The starting design is a 77-residue helical minibinder that lays its second and fourth helices against a bacterial cupin and tucks its C-terminus in among the target's strands.

Target sequence: MALSFADCAADPRESGMNEHDFEKQLKADGFQEIEHQKLDPRPGSKGRHRHHFEIRGLVISGTFVVRQSGEPVAYRSGQVFSVAEGELHDEWIEAEGAQVLVGRKFSEGRP

Starting binder sequence: VSRRERLIRRLYRPDREVEKMPDGEADAVLYDFYEALREMRRSKDPEIRRAYRALLKDPRFRKLMKKLRRIERKLGL

Predicted structure:
């Protein structure tokens, strides 16, 4: 039942971020690309991977699950997740799908 | 082959069907592409730095960059 991810819920104290304030924080922190993503369900593993950029995301609706170095953590509306540049991770999207606001930060600028 | 040539070959290695790969494999191809490009940008070798700047102006390379950015957006996170 690991795919339900209810037991992996993010700390409630991390919730409550609104989209407008999150976008302002991304810009202030130097994130260069900000976009909305509609993520279709993917209950199975995407496979461990990494990116040449840092990610910070806000879940607007649905559930987005990330596993980094430990147990998977489920993020829901108002919750923020982050993945460092080059950090190996995996991800799942539960049956309801997810909408996220995503920022990408390039340490040396986008090539 | 020279180091410059090996780097350029690495940049053009992404096959024509990257967008049909499993997402994890496609992410790995993108990561490797950008690592090679970053290696050229950071190089102390003037010939490699000159090749880097020429690549950024090359229509063939710019077309490849557009393709990889489209795939990157489709892959999401």
């Amino acid at each position: 039942m690991a795919l339900s991810f209810a037991d992996c819920a993010a700390d409630p104290r991390e919730s409550g971020m609104n989209e407008h304030d999150f976008e302002k924080q991304l810009k202030a922190d130097g994130f260069q690309e900000i976009e909305h993503q509609k993520l279709d369900p993917r209950p199975g593993s995407k496979g461990r991977h990494r990116h040449h950029f840092e990610i910070r995301g806000l879940v607007i609706s649905g559930t987005f699950v990330v596993r980094q170095s430990g147990e998977p953590v489920a993020y829901r509306s108002g919750q923020v997740f982050s993945v460092a540049e080059g950090e190996l991770h995996d991800e799942w999207i539960e049956a309801e799908g997810a909408q996220v606001l995503v920022g990408r930060k390039f340490s040396e600028g986008r090539p | 082959v020279s180091r410059r040539e090996r780097l350029i070959r690495r940049l053009y290695r992404p096959d024509r069907e990257v967008e049909k790969m499993p997402d994890g494999e496609a992410d790995a191809v993108l990561y490797d592409f950008y690592e090679a490009l970053r290696e050229m940008r950071r190089s102390k070798d003037p010939e490699i730095r000159r090749a880097y700047r020429a690549l950024l102006k090359d229509p063939r390379f710019r077309k490849l960059m557009k393709k990889l950015r489209r795939i990157e957006r489709k892959l999401g996170l």

On helix 2, binder D27, Y31 and Y34 follow the target loop from K46 to H52, while binder L37, R41 and R42 meet the target's C-terminal tail. Helix 4 brings binder E72 against target F53 and R110. All structures and substitution effects described here are computed predictions, not measurements. Each mutant is made from, and compared with, the baseline, meaning the best design so far. Residues belong to the binder unless marked as the target's.

R42→L/E72→K alters two charged residues: R42 forms a salt bridge with target E108, and E72 pairs with target R110 while resting on target F53. The predicted effect is strongly negative. The mutant cannot be placed reliably, so its contacts are unknown. Lysine facing target R110 could be repulsive, but its share cannot be separated from the loss of R42.

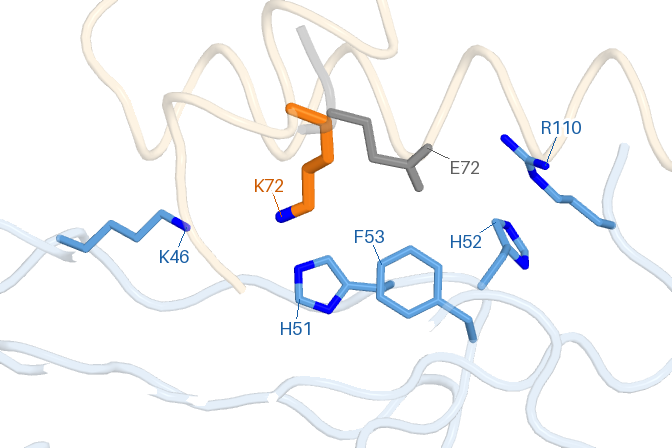
E72→K beside target H52, F53 and R110, with the old side chain gray, the new one orange and target residues blue. Throughout, dashed lines are the polar contacts of just the one model drawn; the discussion ignores those that don't recur across predictions.

In R38→H/L77→A, the arginine being replaced pairs with target E85. The leucine lies against target I55, F64, F81 and V102, and its backbone hydrogen-bonds to target H49 and H51. The predicted effect is neutral, and the baseline stays. H38 finds target H52 and E108, while A77 keeps the backbone bonds and adds one to target H89. These bonds may matter more than leucine's bulk.

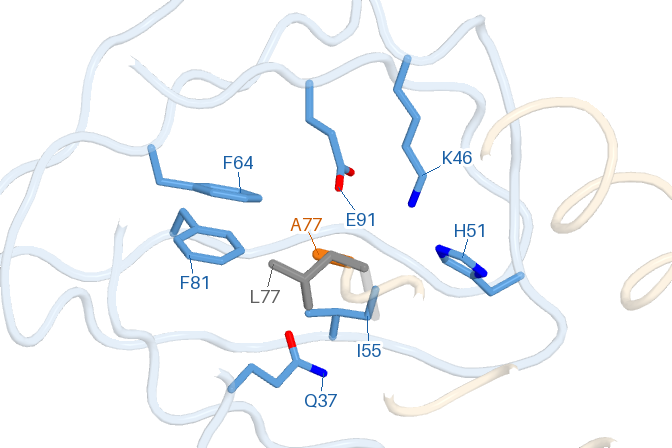
L77→A among target H51, I55, F64 and F81.

D27→L/Y34→L replaces an aspartate that pairs with target K46 and touches target H49, along with a tyrosine that contacts target H52 and P111 and hydrogen-bonds to target R110. Here the predicted effect is sharply negative, and no dependable binding geometry emerges. Leucine side chains can supply neither polar interaction, so either loss could be responsible.

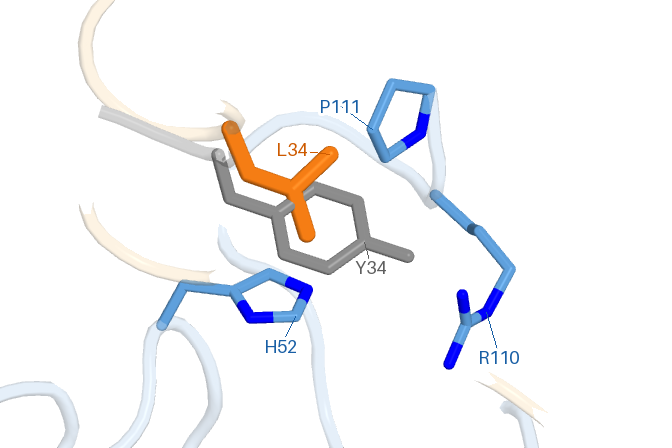
Y34→L, overlaid on the baseline pose, near target H52, R110 and P111.

R41→A/L77→Q changes the pocket-bound terminal leucine and an arginine that holds target E108 by both side chain and backbone while leaning on target P111. The pair has a negative predicted effect. A41 makes no lasting contact, and Q77 touches target I55 but trades the histidine bonds for a backbone bond to target K46. Loosening at either site may contribute.

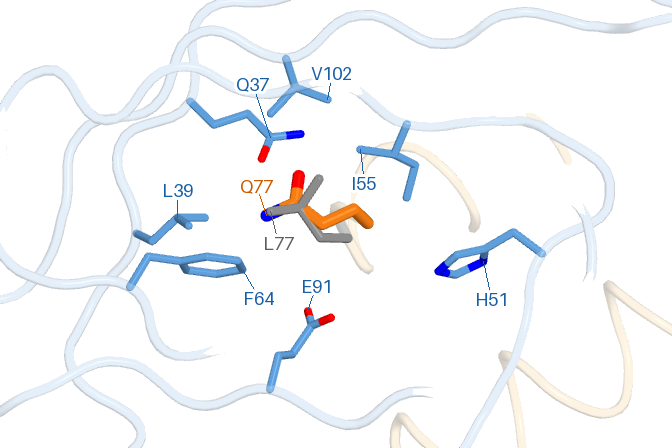
L77→Q with target Q37, H51, I55 and F64.

R69→Y replaces an arginine lying against the like-charged target R110. The predicted effect is negligible. Tyrosine rests on the same residue without the charge, suggesting that this repulsion costs the baseline little.

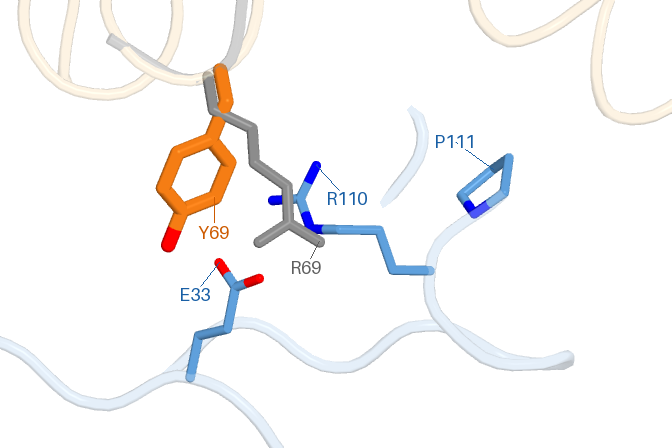
R69→Y near target E33, R110 and P111.

R41→L/L77→Q again alters the contacts with target E108 and P111 and with the pocket around target F64. Its predicted effect is negative. L41 retains only packing against target E108, Q77 just grazes target Q37, and E72 leaves target F53. The dislodged terminus is a plausible cause, although neither substitution is isolated.

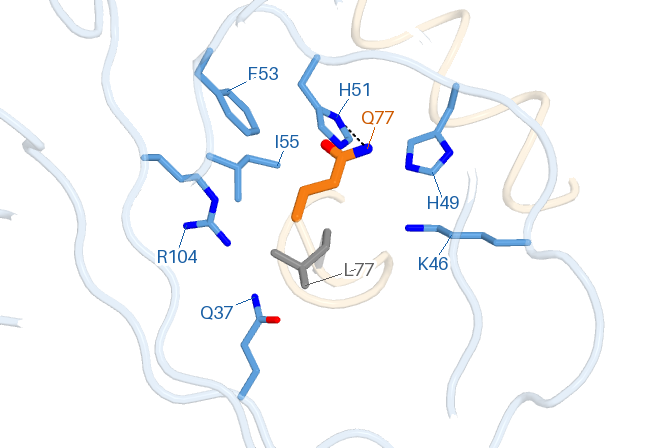
L77→Q with target Q37, H49, H51 and F53.

D27→Y/R41→N replaces the salt-bridge partners of target K46 and E108, respectively. The predicted effect is about neutral. Y27 hydrogen-bonds to target K46 and lies along target H49 and H51, and N41 hydrogen-bonds to target E108. Uncharged polar groups can apparently stand in for both ion pairs.

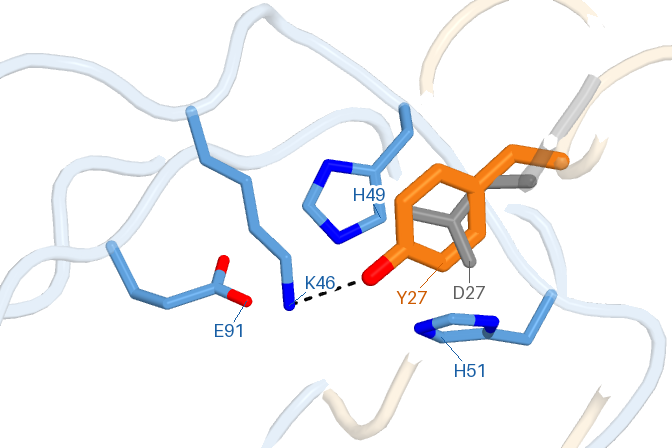
D27→Y beside target K46, H49 and H51.

L77→I puts an isomer in place of the leucine contacting target I55, F64, F81 and V102. Essentially no effect is predicted. Isoleucine keeps those neighbours, reaches target E91 and bonds through its backbone to target H49, H51 and H89. The pocket seems tolerant of the altered branching.

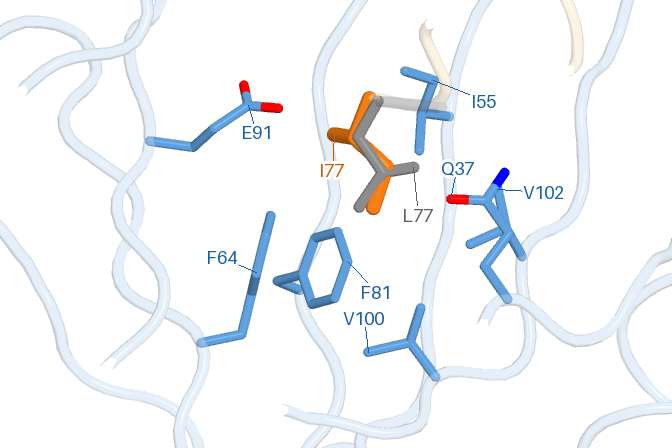
L77→I among target I55, F64, F81 and V102.

D23→R/R73→M changes an aspartate that pairs with target R42 and touches target K46, and an arginine that only brushes target E35. Together they have a neutral predicted effect. R23 sits near the positive target R42 and K46, M73 settles against target E35 and R104, and E72 loses its salt bridge. Added packing may offset poorer electrostatics.

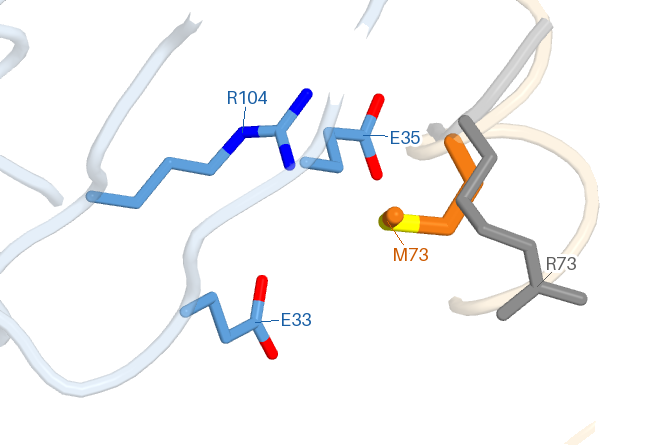
R73→M near target E33, E35 and R104.

G24→L/R38→M replaces a glycine that scarcely reaches target K46 and the arginine paired with target E85. The predicted effect is positive, and this mutant becomes the baseline. L24 covers target G47, and M38 lies against target E108 and P111. R41 gives up its salt bridge but gains a hydrogen bond to the backbone of target G109. New nonpolar contact with the loop and tail probably outweighs the lost ion pairs, though neither substitution can be credited alone.

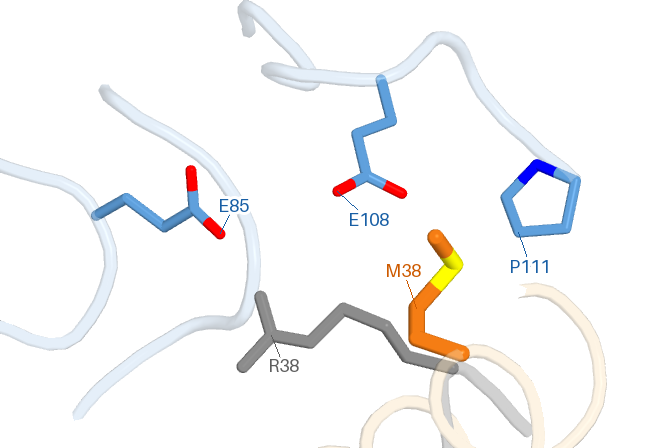
R38→M with target E85, E108 and P111.

L77→Y enlarges a residue that, in the new baseline, occupies the hydrophobic pocket with its backbone bonded to target H49, H51 and H89. A large negative effect is predicted. Y77 lies instead against target H51 and F53, its backbone bonded to target R104. The ring is probably too bulky to enter while preserving the histidine bonds.

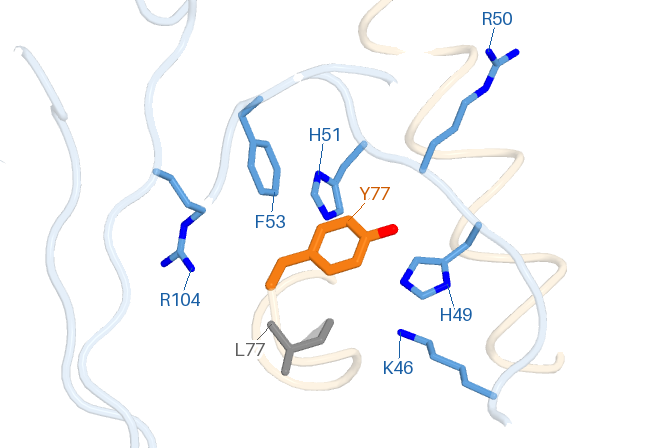
L77→Y near target H51, F53 and R104, with the old binder overlaid on the new pose.

L77→R substitutes a long, charged side chain for the same pocket leucine. This predicted effect is also strongly negative. R77 touches target H49 and H51 close to the like-charged target K46, its backbone shifts to target R104, and D27 loses its salt bridge. Both length and charge may keep it out of the pocket.

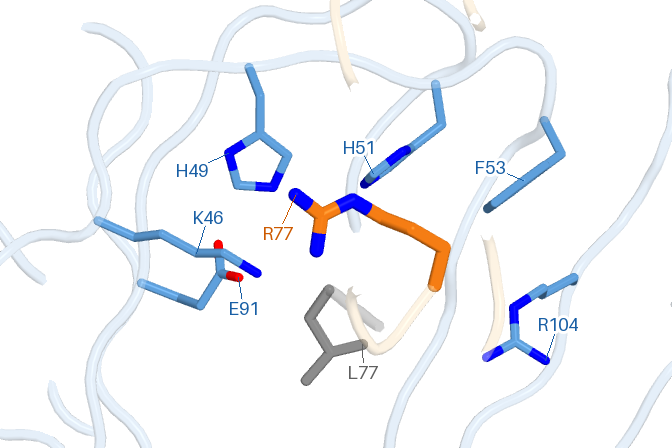
L77→R near target K46, H49, H51 and R104, with the old binder overlaid on the new pose.

D23→N neutralizes a residue now in only marginal contact with target K46. The predicted effect is negative. N23 has no consistent partner, and the contacts do not explain the result, particularly as arginine was tolerated here in an earlier double mutant.

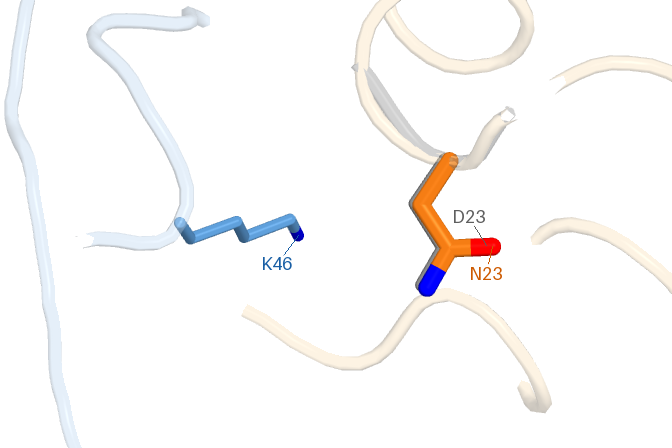
D23→N near target K46.

In Y31→A/R69→H, the original tyrosine spans target R50, H51 and H52, and the arginine touches target R110 and bonds to the backbone of target P111. The combination has a negative predicted effect. A31 hardly reaches target R50, which gains a salt bridge to binder E35, while H69 hydrogen-bonds to target R110. Loss of the ring's broad contact is a likely, but not isolated, cause.

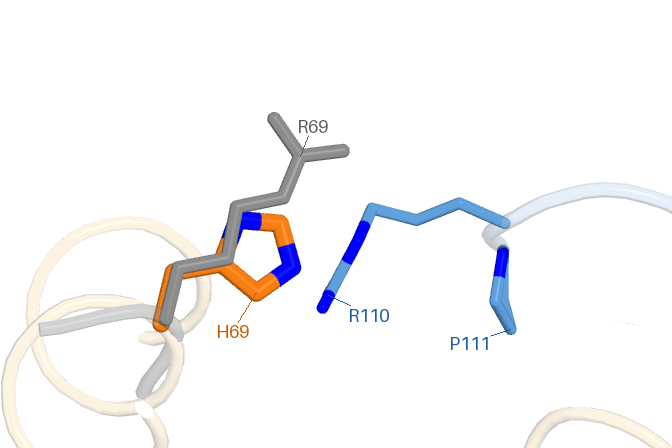
R69→H beside target R110 and P111.

L77→Q, now on its own, replaces the leucine seated against target I55, F64, F81 and V102. The predicted effect is positive, and Q77 joins L24 and M38 in the baseline. Glutamine contacts target F64 and retains the backbone bonds to target H49, H51 and H89, while Y34 and M38 settle against target R110. A polar amide may suit a pocket edged by polar residues, though no new side-chain bond accounts for the gain. The earlier Q77 mutants lacked R41, L24 and M38, so context appears to matter.

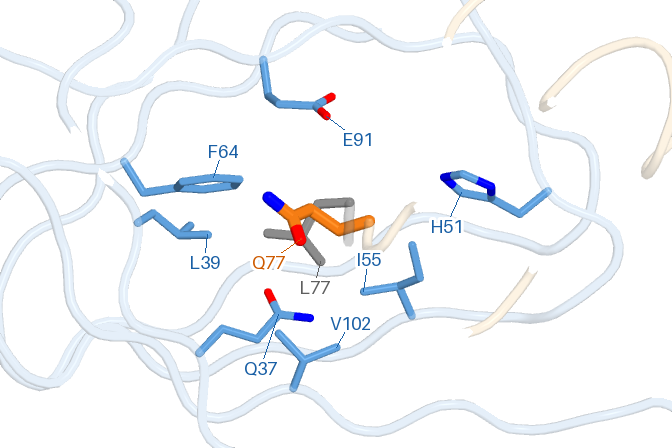
L77→Q among target Q37, H51, F64 and E91.

L24→E/R73→A changes a leucine resting on target G47 and H49 and an arginine that now pairs with target E33, near target R104. The predicted effect is severely negative, leaving no trustworthy placement of the binder. A charge at a nonpolar contact, the missing salt bridge, or both could be the cause.

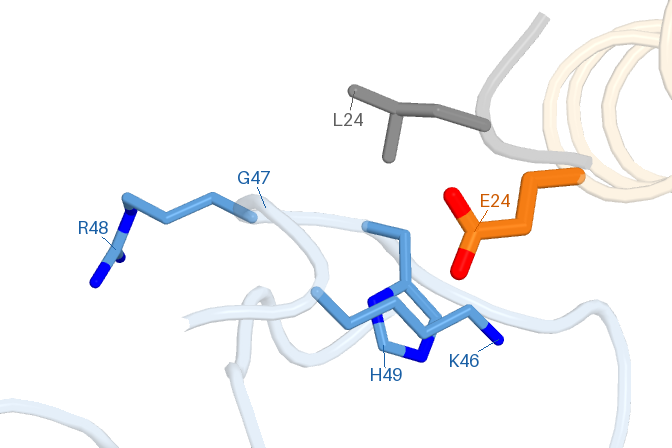
L24→E, overlaid on the baseline pose, near target K46, G47 and H49.

D27→S/E72→I replaces the carboxylates paired with target K46 and R110. The result is a strongly negative predicted effect. S27 only skims target H49 and R50, while I72 contacts target F53 and R104. Packing apparently cannot make up for losing both acidic partners of this basic surface.

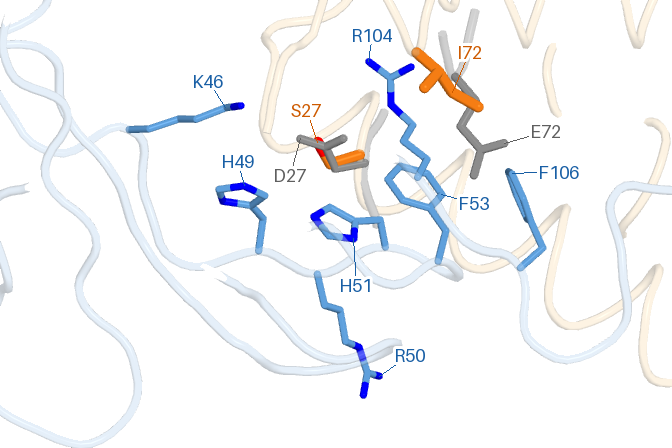
D27→S/E72→I with target K46, H49, F53 and R104.

Y31→V/R69→D alters the tyrosine covering target R50, H51, H52 and G86, and an arginine that now pairs with target E33 and touches target F106. The predicted effect is large and negative. V31 reaches only target R50 and H51, and D69 pairs with target R110 instead. The new salt bridge seems insufficient to offset reduced loop coverage, the lost R69 contacts, or both.

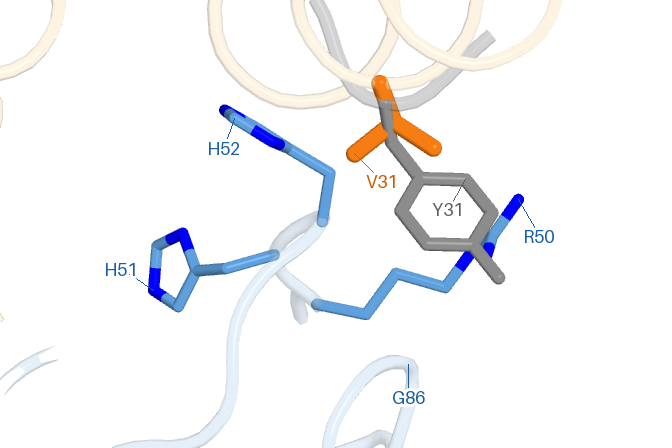
Y31→V beside target R50, H51, H52 and G86.

The best design overall is G24→L/R38→M/L77→Q. Relative to the start, its predicted effect is strongly positive, and its interface is modelled with confidence.

Final binder sequence: VSRRERLIRRLYRPDREVEKMPDLEADAVLYDFYEALMEMRRSKDPEIRRAYRALLKDPRFRKLMKKLRRIERKLGQ

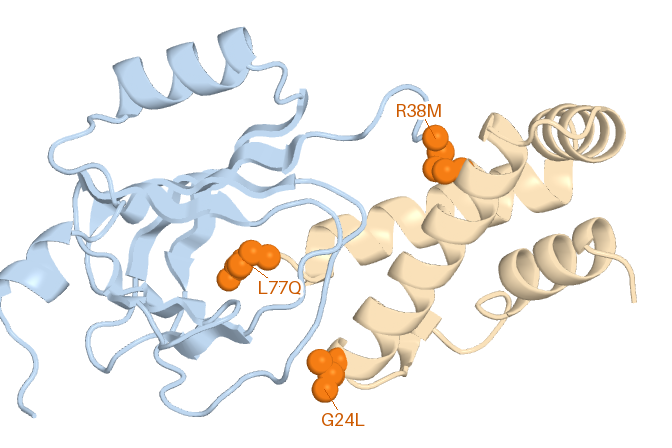
The final complex, with the target pale blue, the binder pale orange and the side chains from G24→L/R38→M/L77→Q as orange spheres.

The predictions favor a binder whose terminal residue 77 keeps its backbone bonded to target H49, H51 and H89. Glutamine does best in the final setting, leucine, isoleucine and alanine are accommodated in earlier ones, and tyrosine and arginine are best avoided. Along the target's K46–H52 loop, they favor a nonpolar residue at 24, a side chain at 27 able to bond to target K46, and tyrosines at 31 and 34. Aspartate is preferred to asparagine at 23.

Toward the target's tail, the preferred arrangement has methionine at 38 and a hydrogen-bond donor at 41. On helix 4, it has an acid at 72 facing target R110 and arginines at 69 and 73 facing target E33. Apart from those at 23 and 77, these preferences rest mainly on paired substitutions. With that caveat, the predictions advise against shrinking the tyrosines, placing an acid at 24, or removing the polar groups that engage target K46, E108 and R110.